Client: The target is an NHL repeat-containing protein from Rotaria, possibly a single domain of it: MDEQRYLYVSDIGKVEVRRYQLGDKNGTLVAGGNGQGDGLSQLNIPTYLFVDREQNVYVSDNNNHRVMKWIKGATEGIVIAGGQGLGSALTQLQYPEGIFVDTLGTLYVADSHNHRVMRWTQGDKKQGAVIVGGNGSGAGANQFNGPRGLSFDRHGNLYVADRDNHRVQRFSIE

The starting minibinder is: MKIYKKRIDGQLHLVFEVEEDGEIDTVYVPLDEDTELSDIRGFVVDDGSDPEDQPNIIPENVEEVE

The two are predicted to dock like this:
Amino acid sequence: MDEQRYLYVSDIGKVEVRRYQLGDKNGTLVAGGNGQGDGLSQLNIPTYLFVDREQNVYVSDNNNHRVMKWIKGATEGIVIAGGQGLGSALTQLQYPEGIFVDTLGTLYVADSHNHRVMRWTQGDKKQGAVIVGGNGSGAGANQFNGPRGLSFDRHGNLYVADRDNHRVQRFSIE
Amino acid sequence: MKIYKKRIDGQLHLVFEVEEDGEIDTVYVPLDEDTELSDIRGFVVDDGSDPEDQPNIIPENVEEVE
Repeated sequence: MDEQRYLYVSDIGKVEVRRYQLGDKNGTLVAGGNGQGDGLSQLNIPTYLFVDREQNVYVSDNNNHRVMKWIKGATEGIVIAGGQGLGSALTQLQYPEGIFVDTLGTLYVADSHNHRVMRWTQGDKKQGAVIVGGNGSGAGANQFNGPRGLSFDRHGNLYVADRDNHRVQRFSIE
Repeated sequence: MKIYKKRIDGQLHLVFEVEEDGEIDTVYVPLDEDTELSDIRGFVVDDGSDPEDQPNIIPENVEEVE
């Protein structure tokens, strides 16, 4: 392992994401930093992050109802999910929270206020697919109430923090 | 990894300590006097491993140390 370990920090107040190298006193701006707004260089309540092996930064741009990707070194992000207004269509997100990107570039998003987890493939697709939830808000095995955090284990099982039901659910989605 | 607040030369910092192989590396994130911890969200440590192992949450309750 070399000296390429970094800490990425989103700051809702400064509306930016900065990267800190361990041992370094100063952070480097990697996303946002151009004020609050819905422009491609802006963010609005950047809640969750993911960083891929190429150091591209994925941001859940919560109050803009979109997920952004900032290619390493870019001054603007690319909308990779949502960004079609607030709503429940498959092209939309509603207050997205947790995000994860797999090694194939597939984005998984906790679409919190639609009570579902969506999958978005990169490329030409214009809409996501619901992979779990989307059956109304509730405490049933296939329901959520405000899902937020999500993660995968080494076996490909999805874990979802179902915040307002005060539980973590596990799904086998191989 | 340990996360806490510390005031250094009069300026508040959010401090991240990362231990690896008996060594501790430290990151200091300066906070303005107006900055609340609720304004700081989400973090990922890229340790050169599989991205699926990255943490994505900052604890809400971060203590200030002397």

Consultant: Every structure and every effect on binding discussed here is computed, with no experiment behind it.

Client: The first candidate is Val45→Ile, in the binder's fourth strand, where valine only grazes the target's Tyr6 and Leu7. Is it predicted to bind more strongly or more weakly than the starting design?

Consultant: Neither, it is predicted to be about on par. Isoleucine rests against target Leu7, but the extra carbon seems to add little. The start remains the parent, the best design so far, on which the next substitution is made.

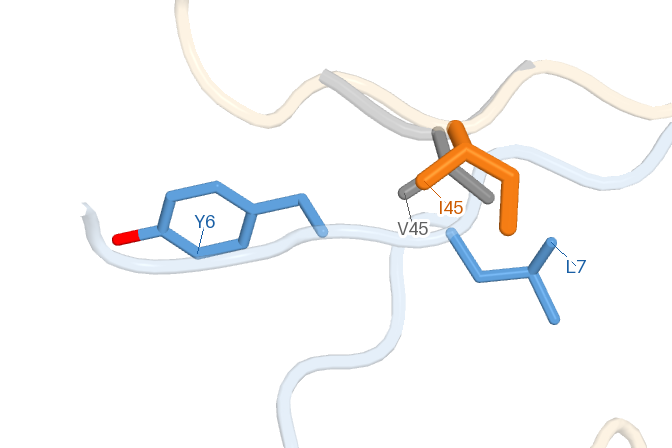
Val45→Ile is shown with the old side chain in gray, the new one in orange, and target Tyr6 and Leu7 in blue. Throughout, dashed lines are the polar contacts of just the one model drawn; the text goes by what most predictions agree on, which may be fewer bonds.

Client: In the binder's third strand, Val27 lies against target Tyr20 and Leu22. Does Val27→Leu show enhanced predicted affinity over the parent?

Consultant: No, comparable, so the parent stays. Leucine keeps target Leu22 but loses Tyr20, while binder Thr35 gains a hydrogen bond to target Lys14. A longer aliphatic chain apparently fits no better.

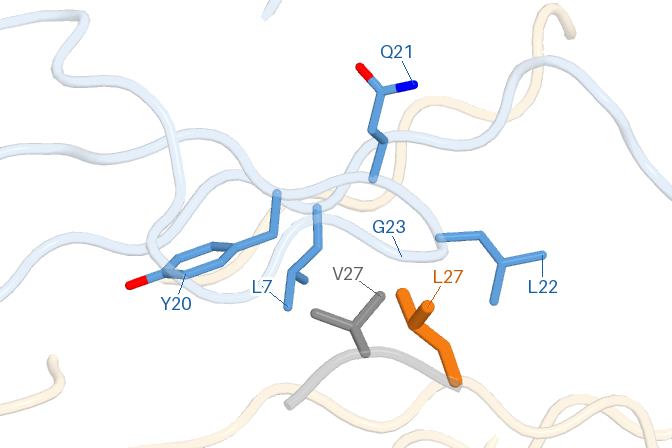
Val27→Leu is shown with target Leu7, Tyr20, Gln21 and Leu22.

Client: Does modelled binding survive Val27→Phe intact, with a ring replacing that same valine beside target Tyr20 and Leu22?

Consultant: Yes, and it is predicted to improve greatly. Phenylalanine keeps both neighbours and also reaches target Arg5, Tyr6, Leu7 and Gln21. Its broad, flat ring probably covers a largely nonpolar patch that valine and leucine cannot span. This candidate becomes the parent.

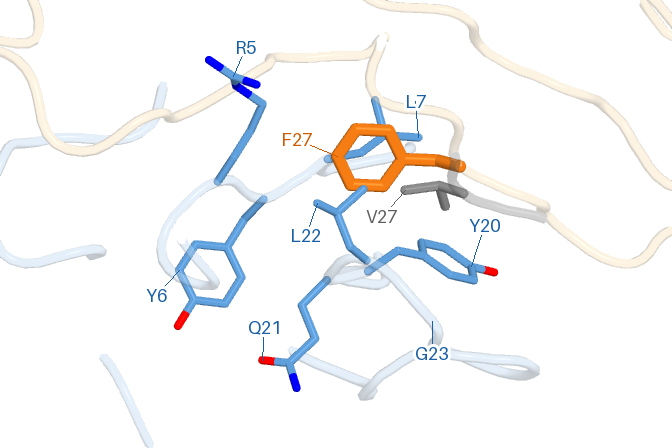
Val27→Phe is shown among target Arg5, Tyr6, Leu7, Tyr20, Gln21 and Leu22.

Client: Further along that strand, binder Val29 leans on target Tyr20. Is Val29→Tyr a stronger or weaker binder in the predictions?

Consultant: Weaker, so valine stays. Tyrosine touches target Val9 and Tyr20 and hydrogen-bonds to Asp11, but binder Phe27 loses target Tyr20, and binder Pro30 loses target Lys25. The bulky ring may cost its neighbours more than the hydrogen bond repays.

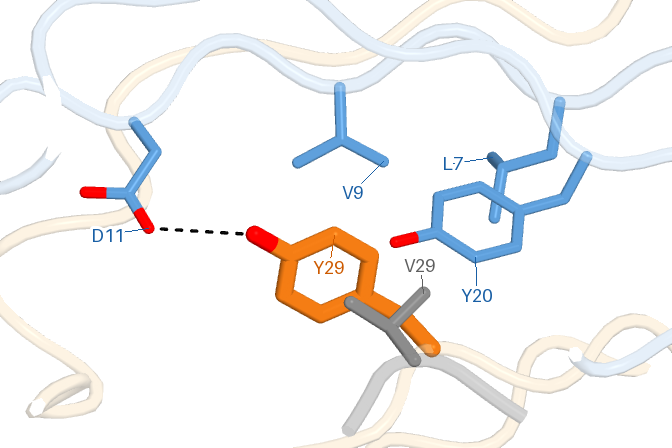
Val29→Tyr is shown with target Leu7, Val9, Asp11 and Tyr20.

Client: Pro51, in a binder loop, starts out against target Phe50, Asp52 and Arg53. Does Pro51→Leu enhance the computed affinity?

Consultant: No, it is comparable, and proline is retained. Leucine keeps target Phe50 and meets Asp102 and Thr103 in place of the others. Elsewhere some contacts form, while binder Gly42 loses its backbone hydrogen bonds to the target, so gains and losses plausibly cancel.

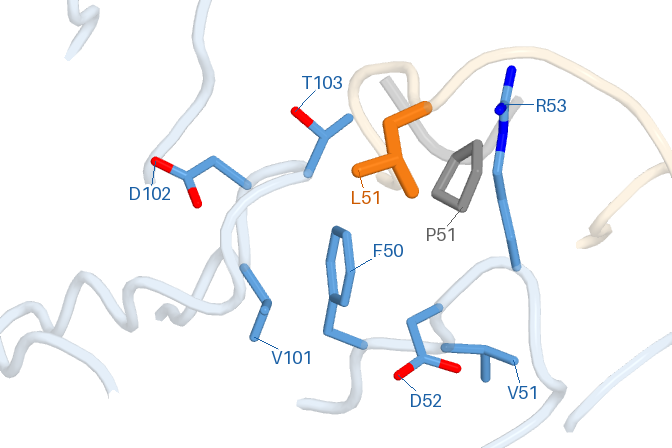
Pro51→Leu is shown with target Phe50, Asp52, Arg53, Asp102 and Thr103.

Client: Binder Phe27 bridges the target stretches from Arg5 to Leu7 and from Tyr20 to Leu22. Does predicted binding survive Phe27→Gln intact?

Consultant: No, it is predicted to weaken sharply, and phenylalanine stays. This candidate cannot be placed reliably on the target, so its contacts are unknown. A flexible, polar amide is presumably a poor substitute for the ring's nonpolar surface.

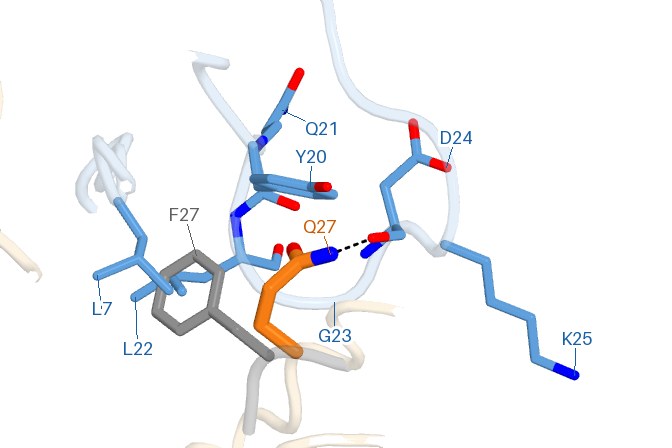
Phe27→Gln is shown with target Leu7, Tyr20, Gln21 and Leu22.

Client: Binder Asn61 sits in a loop with no lasting hold on the target. Is Asn61→Asp expected to be stronger or weaker?

Consultant: Neither, about level with the parent, which stands. Aspartate finds no regular partner either, so the added charge is probably too remote to matter.

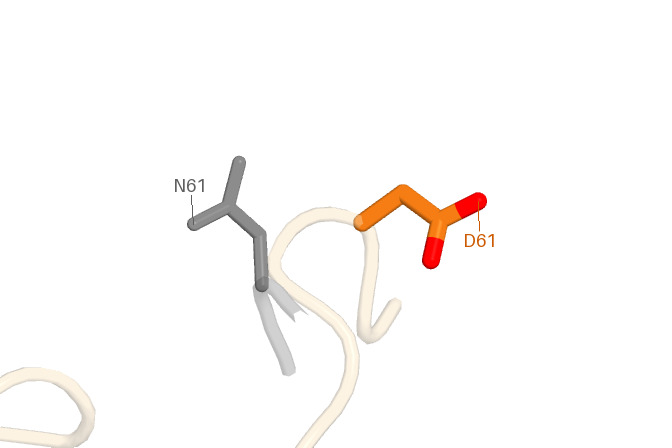
Asn61→Asp is shown with the old binder laid onto the new pose and no target residue near enough to draw.

Client: Tyr28, in the binder's third strand, only brushes target Tyr20, Asp24 and Lys25. Does Tyr28→Met show enhanced modelled affinity?

Consultant: No, comparable, and it is not kept. Methionine skims the same residues. Side chains alternate between the faces of a strand, so this one likely points away from the patch that binder Phe27 covers.

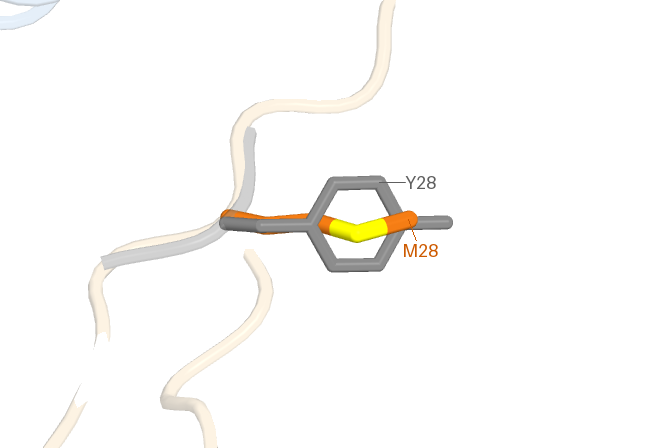
Tyr28→Met is shown with no target residue close enough to draw.

Client: Back at binder Phe27, in the patch around target Leu7, Tyr20 and Leu22, does computed binding come through Phe27→His intact?

Consultant: No, it weakens, so the parent is unchanged. Histidine touches target Leu7 and hydrogen-bonds to Arg5, but gives up the stretch from Tyr20 to Leu22. A smaller, more polar ring seems to do only part of phenylalanine's job.

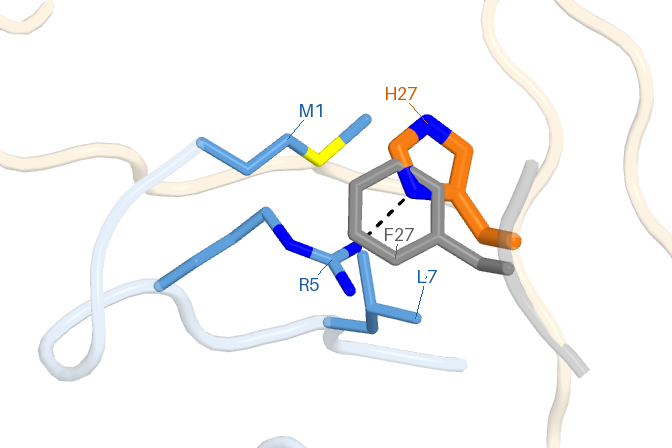
Phe27→His is shown with target Met1, Arg5 and Leu7, with the old binder laid onto the new pose.

Client: The binder's loop residue Pro59 rests on target Tyr48. Is Pro59→Asp predicted to be stronger or weaker?

Consultant: Neither, about on par, and the parent stays. Aspartate makes no persistent contact with the target, which suggests that the proline's contact contributes little.

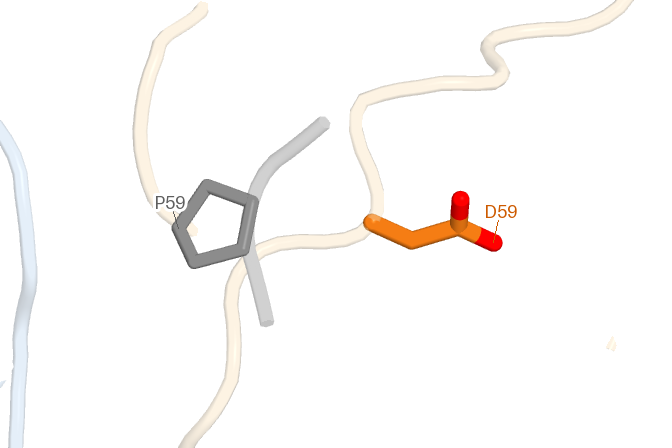
Pro59→Asp is shown with the old binder overlaid on the new pose and no target residue within drawing range.

Client: Gly42, in the binder's fourth strand, makes backbone hydrogen bonds with target Ser10 and Thr47. Does Gly42→Leu show enhanced predicted affinity?

Consultant: Yes, enhanced, and it becomes the parent. The binder shifts, and position 42 trades those bonds for side-chain contact with target Leu7 and Val9. Binder Arg41 now hydrogen-bonds to the backbone of target Thr47, and binder Phe43 pairs its backbone with target Tyr8. Burying nonpolar surface that glycine cannot reach probably helps, though the shift may contribute too.

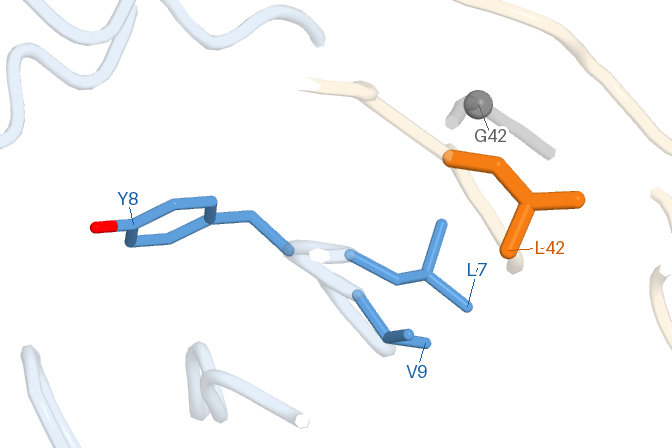
Gly42→Leu is shown with target Leu7, Tyr8 and Val9, with the old binder laid onto the new pose.

Client: In this parent, Phe27 still spans the target patch from Arg5 across to Leu22. Does modelled binding survive Phe27→Arg intact?

Consultant: No, it is predicted to weaken greatly, so phenylalanine remains. Arginine reaches target Leu7, Tyr20, Gln21 and Leu22 and hydrogen-bonds to the backbone of Arg5. Reach alone seems insufficient: burying a positive charge among nonpolar groups, near a target arginine, is likely costly.

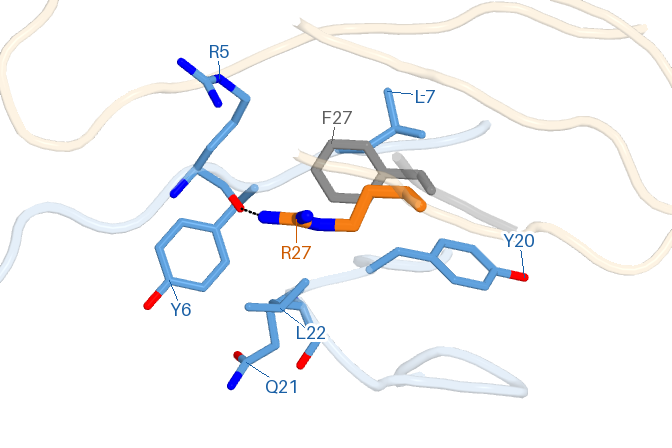
Phe27→Arg is shown among target Arg5, Tyr6, Leu7, Tyr20, Gln21 and Leu22.

Client: Next door in the strand, binder Thr26 has only glancing contact with target Leu22. Is Thr26→Phe computed to be stronger or weaker?

Consultant: Weaker, and threonine stays. Phenylalanine hardly reaches target Leu22 either, so the contacts do not explain the decline.

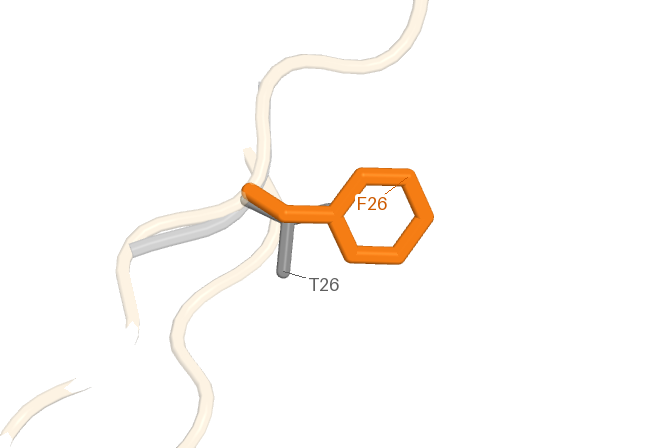
Thr26→Phe is shown with no target residue near enough to draw.

Client: Phe43, in the binder's fourth strand, pairs its backbone with target Tyr8 and lies against Leu49, Phe50 and Val51. Does Phe43→Val enhance the expected affinity?

Consultant: Yes, and this candidate becomes the parent. Valine keeps the backbone pairing and the contact with target Leu49, while binder Gln54 now meets target Phe50 and hydrogen-bonds to the backbone of Val51. The smaller side chain may make room for that binder loop, and valine's branched shape also suits a strand.

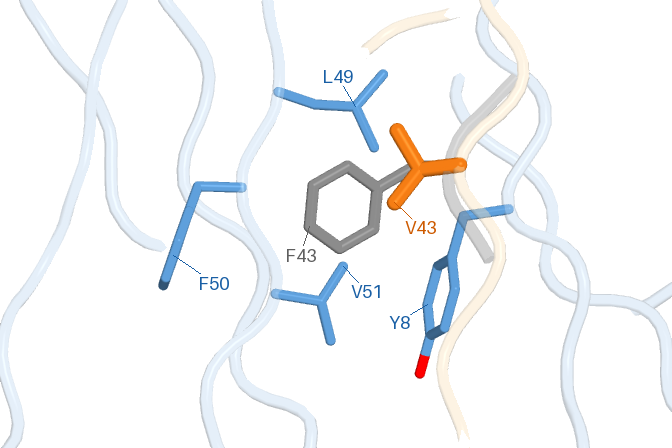
Phe43→Val is shown with target Tyr8, Leu49, Phe50 and Val51.

Client: Asn56, in a binder loop, touches target Tyr48 and hydrogen-bonds to the backbone of Leu49. Does predicted binding survive Asn56→Arg intact?

Consultant: No, it weakens, so asparagine is kept. Arginine still touches target Tyr48 but bonds to the backbone of Thr47 instead, and binder Arg41 loses its own bond there. The longer side chain may displace that neighbour while abandoning a well-matched partner.

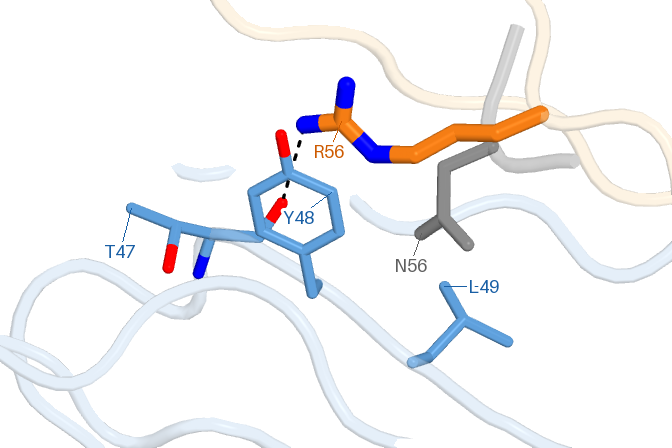
Asn56→Arg is shown with target Thr47, Tyr48 and Leu49.

Client: Asp46, in the binder's fourth strand, forms a salt bridge with target Arg5. Does Asp46→Glu show enhanced computed affinity?

Consultant: No, comparable, and the parent stands. Glutamate preserves the bridge and lies along target Arg5, but also approaches the negative target Glu3. That repulsion may offset the added contact and a new hydrogen bond from binder Ser49 to the same Glu3.

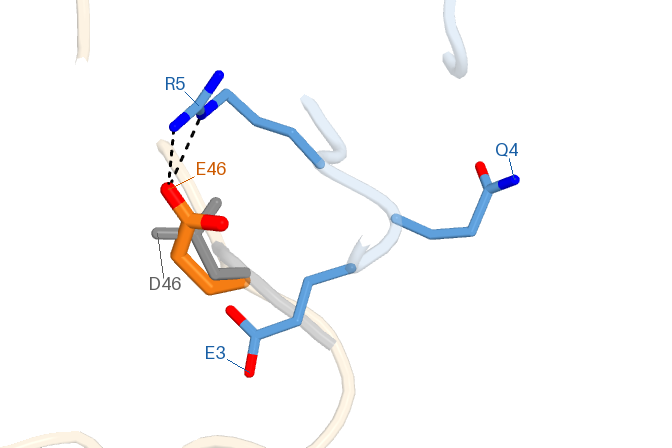
Asp46→Glu is shown with target Glu3, Gln4 and Arg5.

Client: Asp25, in the binder's third strand, also bridges to target Arg5 and touches Leu22. Is Asp25→Arg predicted to be stronger or weaker?

Consultant: Weaker, so aspartate stays. Arginine keeps the contact with target Leu22 but loses the salt bridge, and binder Glu20 ends up near the like-charged target Glu3. Poorer charge pairing is the likely cause.

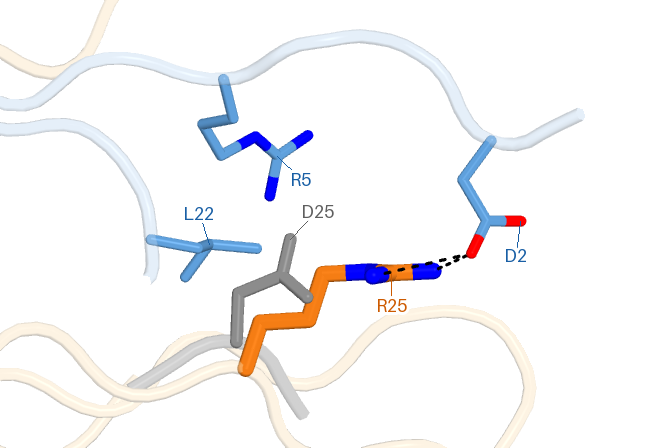
Asp25→Arg is shown with target Asp2, Arg5 and Leu22.

Client: Val44, in the parent's fourth strand, sits against target Arg5. Does modelled binding survive Val44→Leu intact?

Consultant: Yes, intact but no better, so it is not carried forward. Leucine holds the same contact, while binder Val18 loses its own with target Arg5. The extra bulk appears to be merely tolerated.

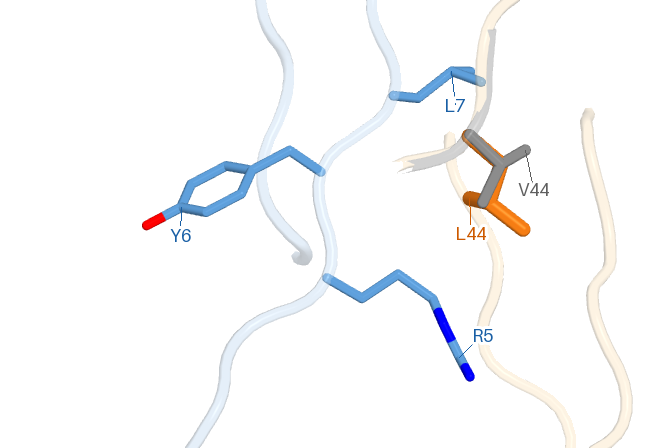
Val44→Leu is shown with target Arg5, Tyr6 and Leu7.

Client: Which design comes out best overall?

Consultant: Val27→Phe/Gly42→Leu/Phe43→Val, which is predicted to bind far better than the start and has a confidently modelled interface. Its sequence is: MKIYKKRIDGQLHLVFEVEEDGEIDTFYVPLDEDTELSDIRLVVVDDGSDPEDQPNIIPENVEEVE

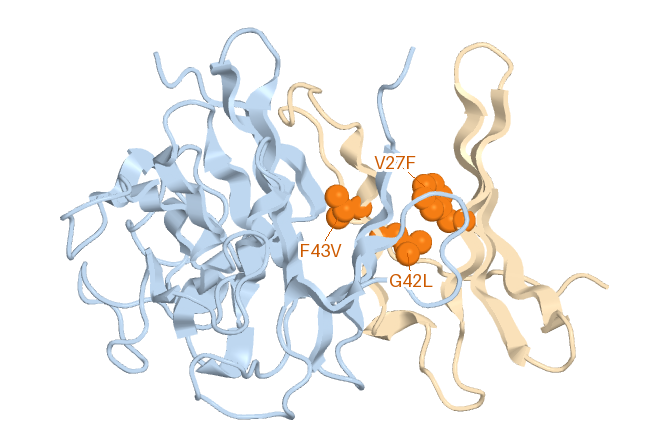
The whole final complex is shown with the target in pale blue, the binder in pale orange, and the side chains of Val27→Phe/Gly42→Leu/Phe43→Val as orange spheres.

Client: What does this target want from a binder?

Consultant: The predictions favor a strand paired with the target's backbone and supported by nonpolar side chains. Binder Arg41, Val43 and Val45 make backbone hydrogen bonds with target Ser10, Tyr8 and Tyr6, respectively. The largest effects come at binder position 27, where a nonpolar aromatic ring spans target Leu7, Tyr20 and Leu22. Leucine is favored at binder position 42, covering target Leu7 and Val9, while compact valines do better than the aromatic residues tried at binder positions 29 and 43.

Around that core, the predictions favor acidic side chains near target Arg5, supplied by binder Glu20, Asp25 and Asp46, and a short amide at binder position 56 to meet the target's backbone. On the binder, they argue against polar or charged residues at 27, arginine at 25 or 56, and bulky rings at 26, 29 or 43. The substitutions tried at 28, 44, 45, 46, 51, 59 and 61 make little difference to predicted binding.